# Designing a minibinder for a bacterial Clan AA aspartic protease

Target sequence: MITGTVNPDREATISLPLRGPDEREQEIEAVIDTGFNGFLTLPPAVIMALDLAFIGRGRAILANGSEDLFDIHEATVDWGDQTLSVEAEAADADPLVGTALLYGHDLRIHMVDGGVVTIARLTA

Starting binder sequence: RPLPRRLPLTARARRAGDRITAWLYDAEDPDLLVAIVRLEPSPRGPNAFRQEPGGVEPVSPLALDYVFVAAARLDGDEIVVFPFAQRRPR

This is the structural model for those sequences.
């Protein structure tokens, strides 16, 4: 089970340990974003600092209708009791956790300042 | 007065051989050195520098509340620093 908190900006957040090559490790705070259908976004500084491998490019249509290209990197994350290799999209913003990571889990948010966030694996 | 979730930073950098040192300052107080980050060459590119493991030295008491990372790229004779600071996860 993963736990986190609601911050003063009314965002549900969790702590997410990241791993890179050659024993690089960094714990970051990520915002839960159910409107994001990927796994993870990371700032370029984090990607470069941890030396995360480039694995391709993606394309998104921005809110203003224009097209943006973004780099995709491989990130190793601790997700509950598992270590997962996921795609991380480079974005110069707060790290986001998307529904690709949340899929198969029960997400509960007590949406108050300091409220508890829980993410638990669903069982069939 | 709550601390901001992200700390805006400015940076200065110096290269010595195959190492880069980055001095990170509070962008709202440019004389306030908050962290020093040591960078090493990345095998992924000749101009790319990654963070050394354990290469962050917090300097200011403010730094106790934040996680700092940095990387750099060489752009001709310039060192372009990519800093990031986020309030420490609970």
């Amino acid at each position: 089970m993963i736990t986190g908190t609601v911050n003063p900006d009314r965002e549900a957040t969790i702590s997410l340990p990241l791993r890179g090559p050659d024993e690089r490790e960094q714990e970051i705070e990520a915002v839960i974003d159910t409107g994001f259908n990927g796994f993870l976004t990371l700032p370029p500084a984090v990607i470069m600092a941890l030396d995360l491998a480039f694995i391709g490019r993606g394309r998104a249509i921005l809110a203003n209708g224009s097209e943006d290209l973004f780099d995709i990197h491989e990130a190793t994350v601790d997700w509950g009791d598992q270590t997962l290799s996921v795609e991380a999209e480079a974005a110069d913003a707060d790290p986001l956790v998307g529904t690709a990571l949340l899929y198969g889990h029960d997400l509960r948010i007590h949406m108050v300042d300091g409220g508890v966030v829980t993410i638990a694996r669903l069982t069939a | 007065r709550p601390l901001p979730r992200r700390l805006p930073l400015t940076a200065r950098a110096r290269r010595a051989g195959d190492r880069i040192t980055a001095w990170l300052y509070d962008a709202e107080d440019p004389d306030l050195l908050v962290a020093i980050v040591r960078l090493e060459p990345s095998p992924r590119g000749p101009n790319a520098f990654r963070q050394e493991p354990g290469g962050v030295e917090p300097v200011s008491p403010l730094a106790l509340d934040y996680v700092f990372v940095a990387a750099a790229r060489l752009d001709g004779d310039e060192i372009v620093v990519f800093p990031f600071a986020q309030r420490r996860p609970r």

Every structure and binding effect described here is a computational prediction, not a measurement.

## The charged patch and the binder's strands

Round 1 changes the binder's glutamate 40, which forms a salt bridge with the target's Arg24, to valine. The variant is predicted to bind less well than its parent, the best design so far. Valine hardly reaches Arg24, and the lost charge pairing probably explains the drop.

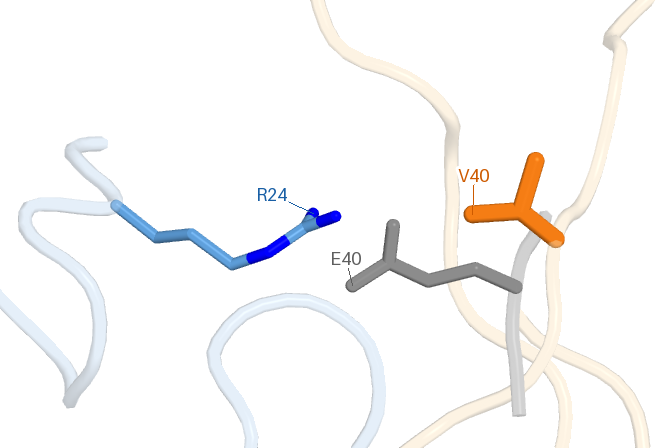
Glutamate 40 to valine beside Arg24, with the old side chain gray, the new one orange and the target's residues blue. These views use one predicted model apiece and draw its polar contacts as dashes; the text goes by what most predictions agree on, which may be fewer bonds.

Round 2 combines proline 8 to arginine with proline 83 to glutamine. Pro8 has no lasting target contact, and Pro83 grazes the target's Ala45. The modelled interaction is strengthened, and this variant becomes the parent. Neither new residue adds a contact. Removing proline from a strand may help the backbone settle, but the two mutations cannot be separated.

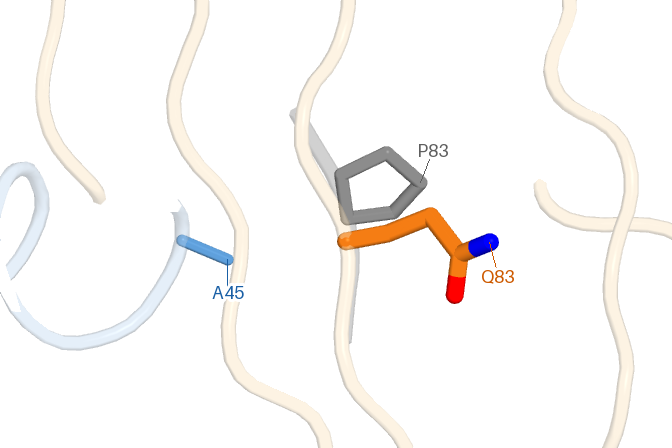
Proline 83 to glutamine beside the target's Ala45.

Round 3 changes arginine 50 to tyrosine. The arginine forms salt bridges with the target's Asp22 and Asp51 and lies against its Arg24 and Ala49. Predicted binding is much worse. Tyrosine hydrogen-bonds to Asp51, but both bridges vanish, as does the bond from the binder's Ser42 to Asp51. These aspartates seem to need a positive partner, even with Arg24 nearby.

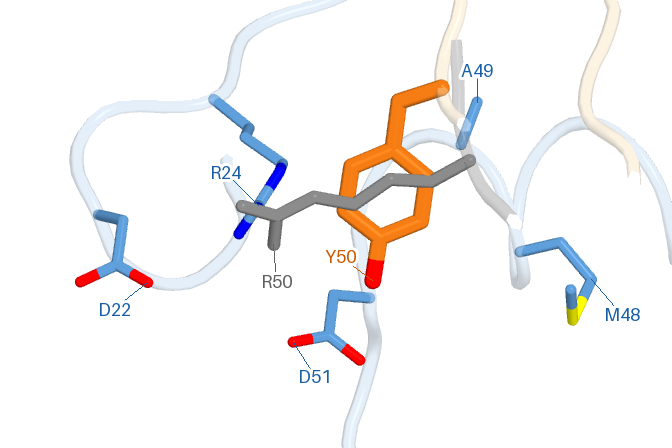
Arginine 50 to tyrosine among the target's Asp22, Arg24 and Asp51.

Round 4 repeats arginine 50 to tyrosine and adds valine 69 to tyrosine. Val69 rests on the target's Gln26 and Val46. Together, the mutations are predicted to reduce affinity sharply, and no reliable bound arrangement emerges. Tyr50 alone still docks, so the bulk of Tyr69 may cause further disruption.

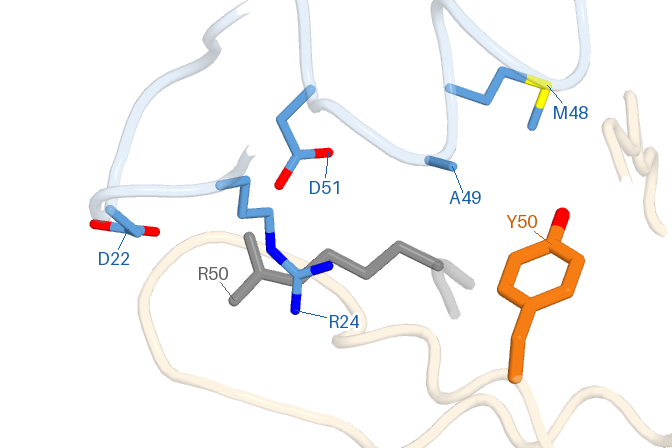
Arginine 50 to tyrosine, overlaid on the parent's pose near the target's Asp22, Arg24 and Asp51.

## The hydrophobic face

Round 5 changes valine 69 to glutamate, phenylalanine 82 to methionine and phenylalanine 84 to valine. Between them, the original residues cover the target's Pro43, Ala45, Val46, Met48 and Pro95. The trio is expected to weaken binding greatly, and the binder's placement becomes uncertain. Adding a charge while removing two rings probably spoils this nonpolar contact.

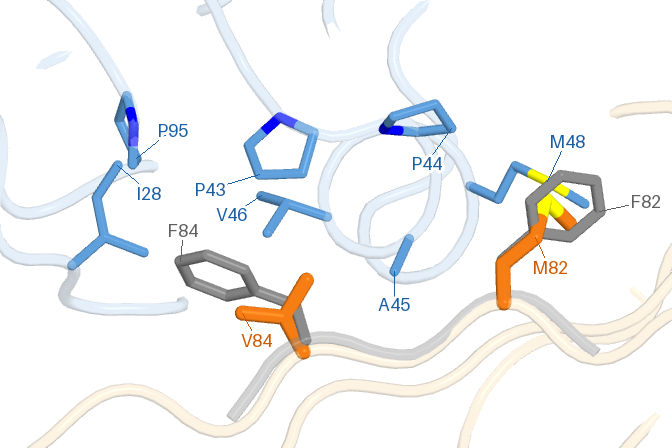
Phenylalanine 84 to valine and phenylalanine 82 to methionine, overlaid on the parent's pose near the target's Pro43, Ala45, Val46 and Met48.

Round 6 pairs arginine 6 to glutamine with phenylalanine 84 to leucine. Arg6 forms a salt bridge with the target's Asp94, while Phe84 sits on its Pro43, Val46 and Pro95. Predicted recognition is about equal to the parent's, and the parent stays. Gln6 hydrogen-bonds to Asp94 and Leu84 makes only light contact. New packing between the binder's Val69 and the target's Ala45 may compensate.

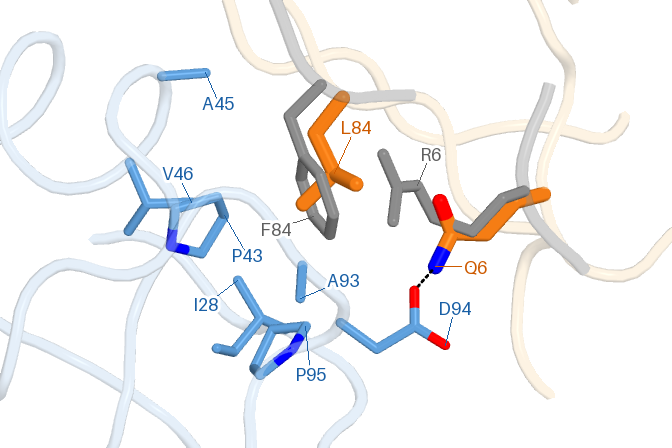
Phenylalanine 84 to leucine and arginine 6 to glutamine near the target's Pro43, Val46 and Asp94.

Round 7 changes serine 42 to threonine and phenylalanine 82 to valine. Ser42 hydrogen-bonds to the target's Asp51, and Phe82 covers its Ala45 and Met48. The prediction places this pair far below the parent. Val82 reaches the same partners with less surface, while Asp51 loses its bonds to both binder positions 42 and 50. Either change could be costly.

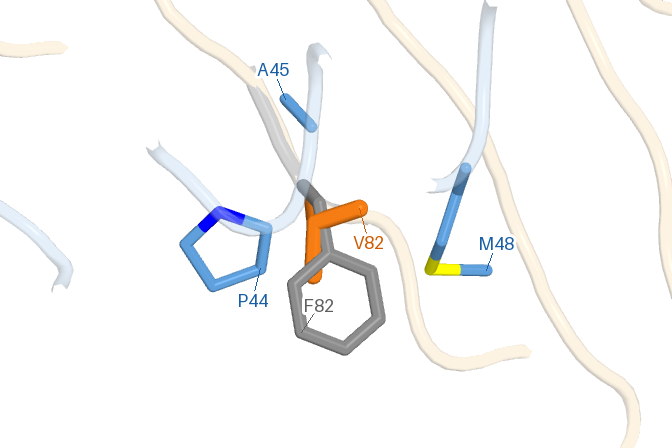
Phenylalanine 82 to valine beside the target's Pro44, Ala45 and Met48.

Round 8 changes phenylalanine 84, lying on the target's Pro43, Val46 and Pro95, to tyrosine. The computed interaction is strengthened, giving a new parent. Tyr84 keeps Pro43 and Pro95 and adds a hydrogen bond to the target's Asp94, which the binder's Arg6 releases. A ring with a polar tip probably suits this border between nonpolar and acidic surfaces.

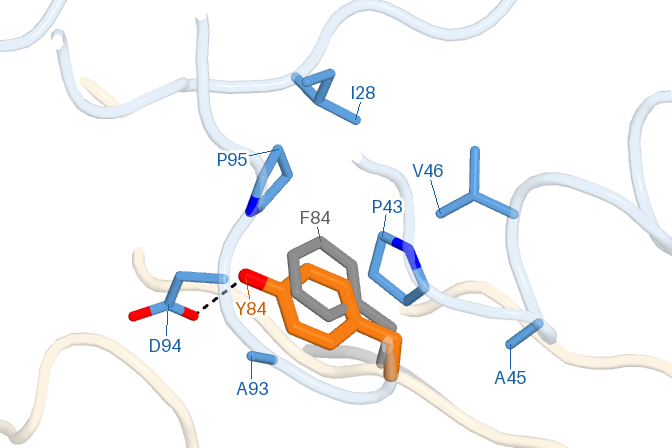
Phenylalanine 84 to tyrosine among the target's Pro43, Asp94 and Pro95.

## Around the target's aspartates

Round 9 changes arginine 50, the partner of the target's Asp22 and Asp51, to isoleucine. This variant is predicted to bind much worse. Isoleucine still touches the target's Arg24 and Ala49, but the salt bridges and the binder's Ser42 hydrogen bond are gone. Packing apparently cannot replace the charge.

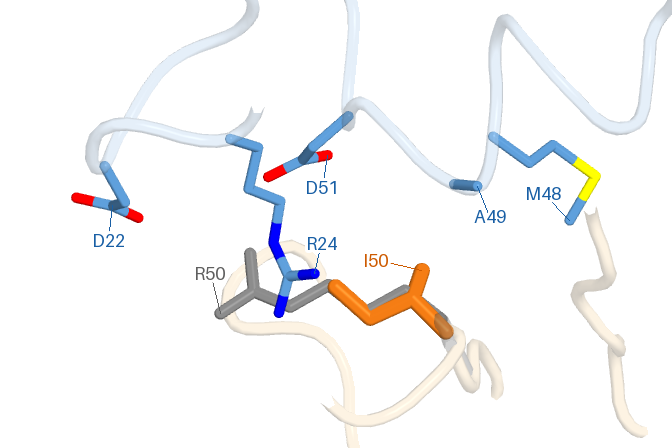
Arginine 50 to isoleucine among the target's Asp22, Arg24, Ala49 and Asp51.

Round 10 combines glutamine 83 to valine with arginine 87 to glutamate. Gln83 brushes the target's Ala45, and Arg87 its Asn7 and Pro8. Incorporating both is predicted to reduce affinity. Val83 remains marginal and Glu87 makes no stable contact, so the contacts explain little. Repulsion from the target's nearby Asp9 is one possibility.

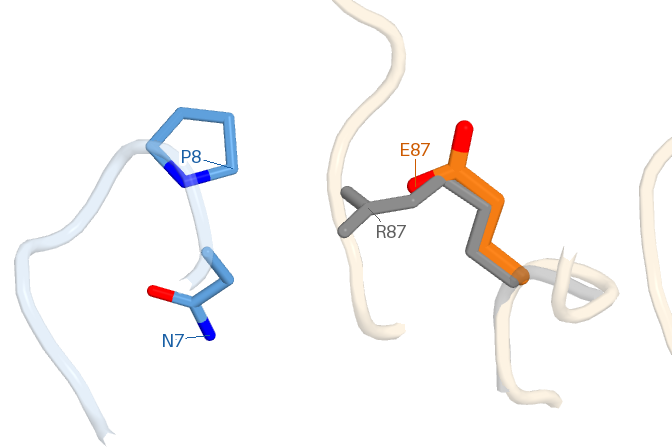
Arginine 87 to glutamate near the target's Asn7 and Pro8.

Round 11 changes arginine 50 to tryptophan and proline 53 to alanine. Arg50 bridges the target's Asp22 and Asp51, and Pro53 skims its Arg24. The pair is expected to weaken binding. Ala53 loses touch, while Trp50 lies across both aspartates without pairing their charges. As with tyrosine and isoleucine, the missing charge is the likely cost.

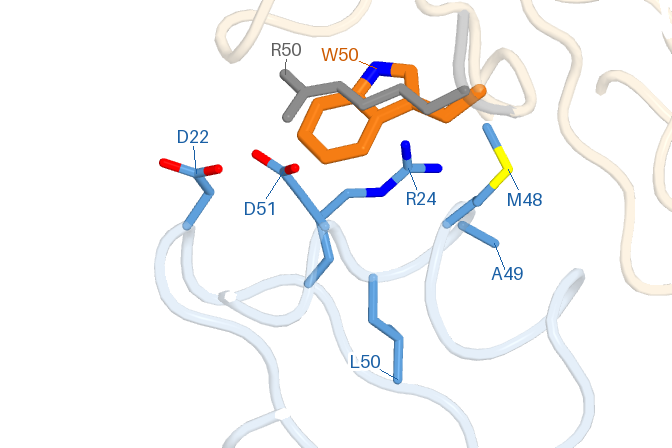
Arginine 50 to tryptophan among the target's Asp22, Arg24, Ala49 and Asp51.

## The rim and the binder's N-terminal loop

Round 12 changes glycine 45 to aspartate, alanine 48 to threonine and valine 67 to isoleucine. Of the original residues, only Val67 meets the target, lightly, at Gln26. Predicted recognition improves, and all three mutations are carried forward. Asp45 stays clear, while Thr48 and Ile67 just reach the target's Met48 and Gln26. Elsewhere, the binder's Leu3 settles on the target's Asn7 and Pro8, and Arg6 pairs with the target's Asp9. The benefit may be indirect and cannot be assigned to one mutation.

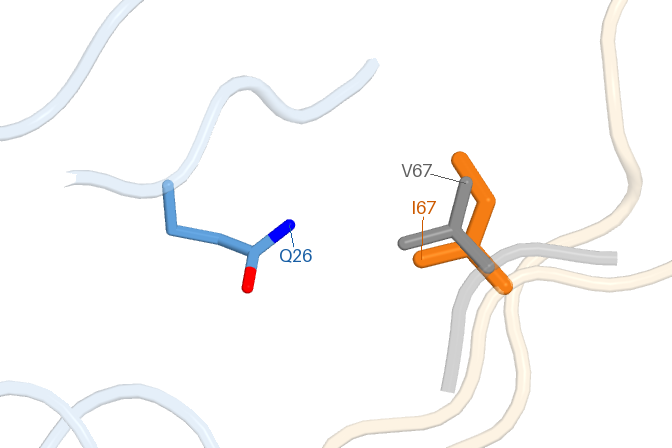
Valine 67 to isoleucine beside the target's Gln26.

Round 13 changes arginine 6, now paired with the target's Asp9, Glu11 and Asp94, to phenylalanine. The prediction places it below the parent. The ring only rests on Asp94, and the binder's Leu3 loses its contacts. This acidic patch probably prefers a polar partner, which fits the tolerance of glutamine in round 6.

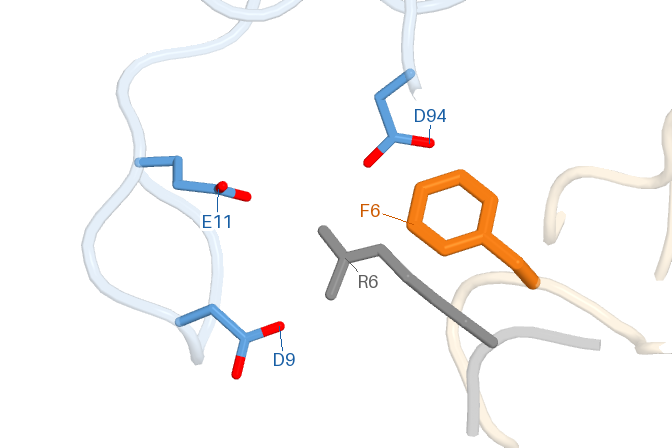
Arginine 6 to phenylalanine near the target's Asp9, Glu11 and Asp94.

Round 14 changes alanine 70, at the fringe of the target's Ala49, to serine. The modelled interaction is preserved, and the parent is retained. Serine is similarly small and just as peripheral, which likely explains the tolerance.

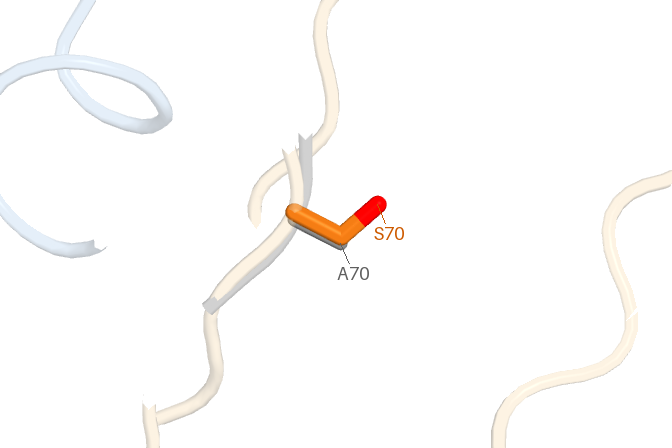
Alanine 70 to serine, with no target residue close enough to draw.

Round 15 changes leucine 3, which lies on the target's Asn7 and Pro8, to histidine. Predicted binding is about the same, so the parent stays. His3 makes no lasting contact and the binder's Arg6 loses its salt bridges, but its Arg5 pairs with the target's Glu29 and Asp94. The loop seems able to trade one set of contacts for another.

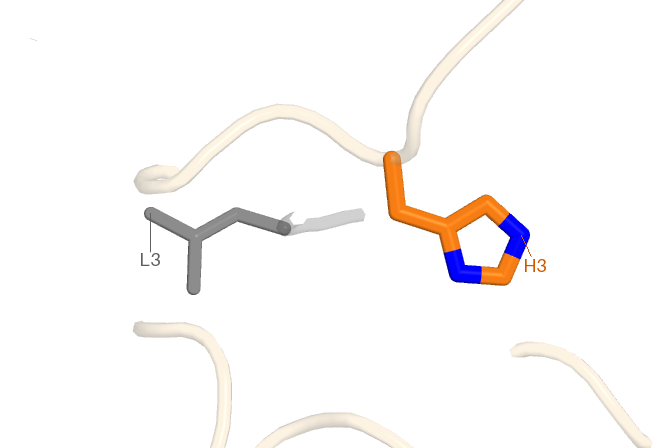
Leucine 3 to histidine, with the old binder overlaid on the new pose and no target residue close enough to draw.

Round 16 changes alanine 70, still just touching the target's Ala49, to tyrosine. Incorporating it is predicted to reduce affinity. The ring gains no contact, and the N-terminal loop rearranges much as it does with serine, so the contacts leave the drop unexplained. The extra bulk may fit the binder poorly.

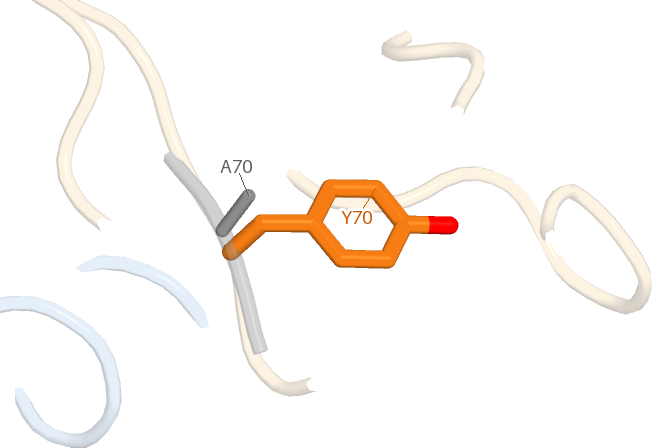
Alanine 70 to tyrosine, with no target residue close enough to draw.

## The loops facing the acidic patches

Round 17 combines arginine 44 to histidine with alanine 71 to isoleucine. Arg44 lies on the target's Pro21 and bridges its Asp22 and Asp51, while Ala71 sits against its Met48. The pair is expected to weaken binding greatly. The binder shifts, His44 keeps only a hydrogen bond to Asp22, and Ile71 still meets Met48. Lost charge, crowding or both could be responsible.

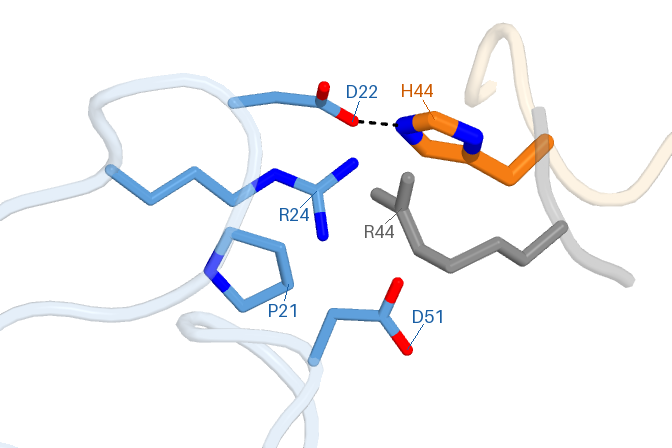
Arginine 44 to histidine near the target's Pro21, Asp22 and Asp51.

Round 18 changes arginine 6 to isoleucine and proline 43 to lysine. Arg6 pairs with the target's Asp9, Glu11 and Asp94, and Pro43 grazes its Asp22. Predicted recognition is far poorer than the parent's. Ile6 merely touches Asp94, Lys43 gains no salt bridge, and the binder's Tyr84 loses its hydrogen bond. A nonpolar residue again faces acids, and removing proline may also loosen the loop carrying the binder's Ser42 and Arg44.

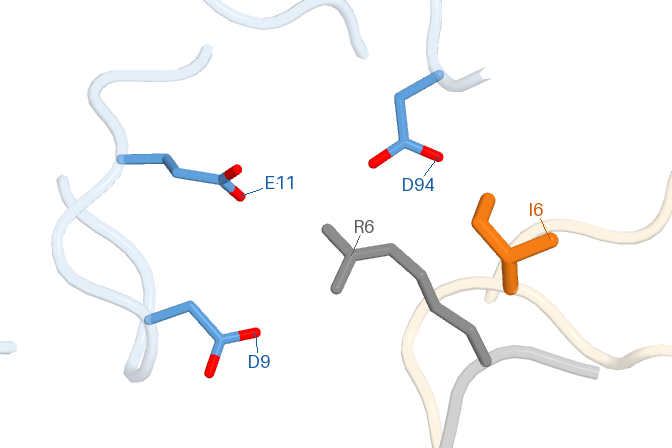
Arginine 6 to isoleucine near the target's Asp9, Glu11 and Asp94.

## What the target asks of a binder

The best design is the round 12 variant, which also carries the mutations of rounds 2 and 8. It is predicted to bind far better than the start, with a confidently modelled interface.

Final binder sequence: RPLPRRLRLTARARRAGDRITAWLYDAEDPDLLVAIVRLEPSPRDPNTFRQEPGGVEPVSPLALDYIFVAAARLDGDEIVVFQYAQRRPR

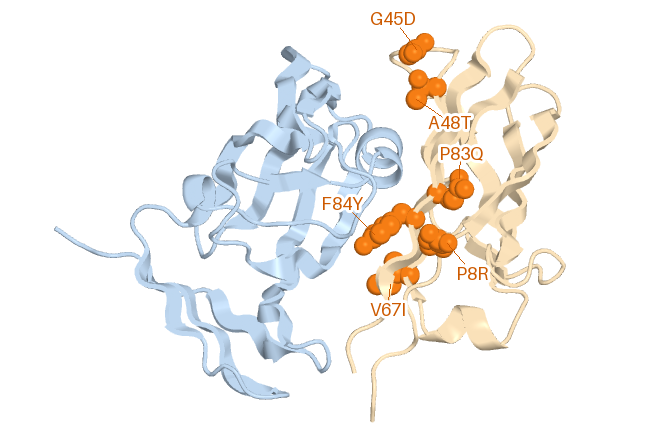
The final complex, with the target pale blue, the binder pale orange and the side chains that differ from the start as orange spheres.

The predictions favor a charged network around the target's Asp22, Arg24 and Asp51. Binder position 50 needs its arginine and position 40 its glutamate. Arg44 and Ser42 also appear worth keeping, although neither is tested alone.

On the target's nonpolar face, from Pro43 to Met48, the predictions favor the binder's compact Val69 and Ala71 beside aromatic Phe82, on evidence from combined mutations. Tyrosine at binder position 84 is supported by a single mutation, and it links this face to the target's Asp94. Binder position 6 does best with arginine or perhaps another polar residue, while position 3 is more forgiving.

The changes to avoid, by these predictions, are uncharged replacements for the binder's Arg50, nonpolar residues at 6 or 40, a large ring at 70, and probably bulk or charge at 69.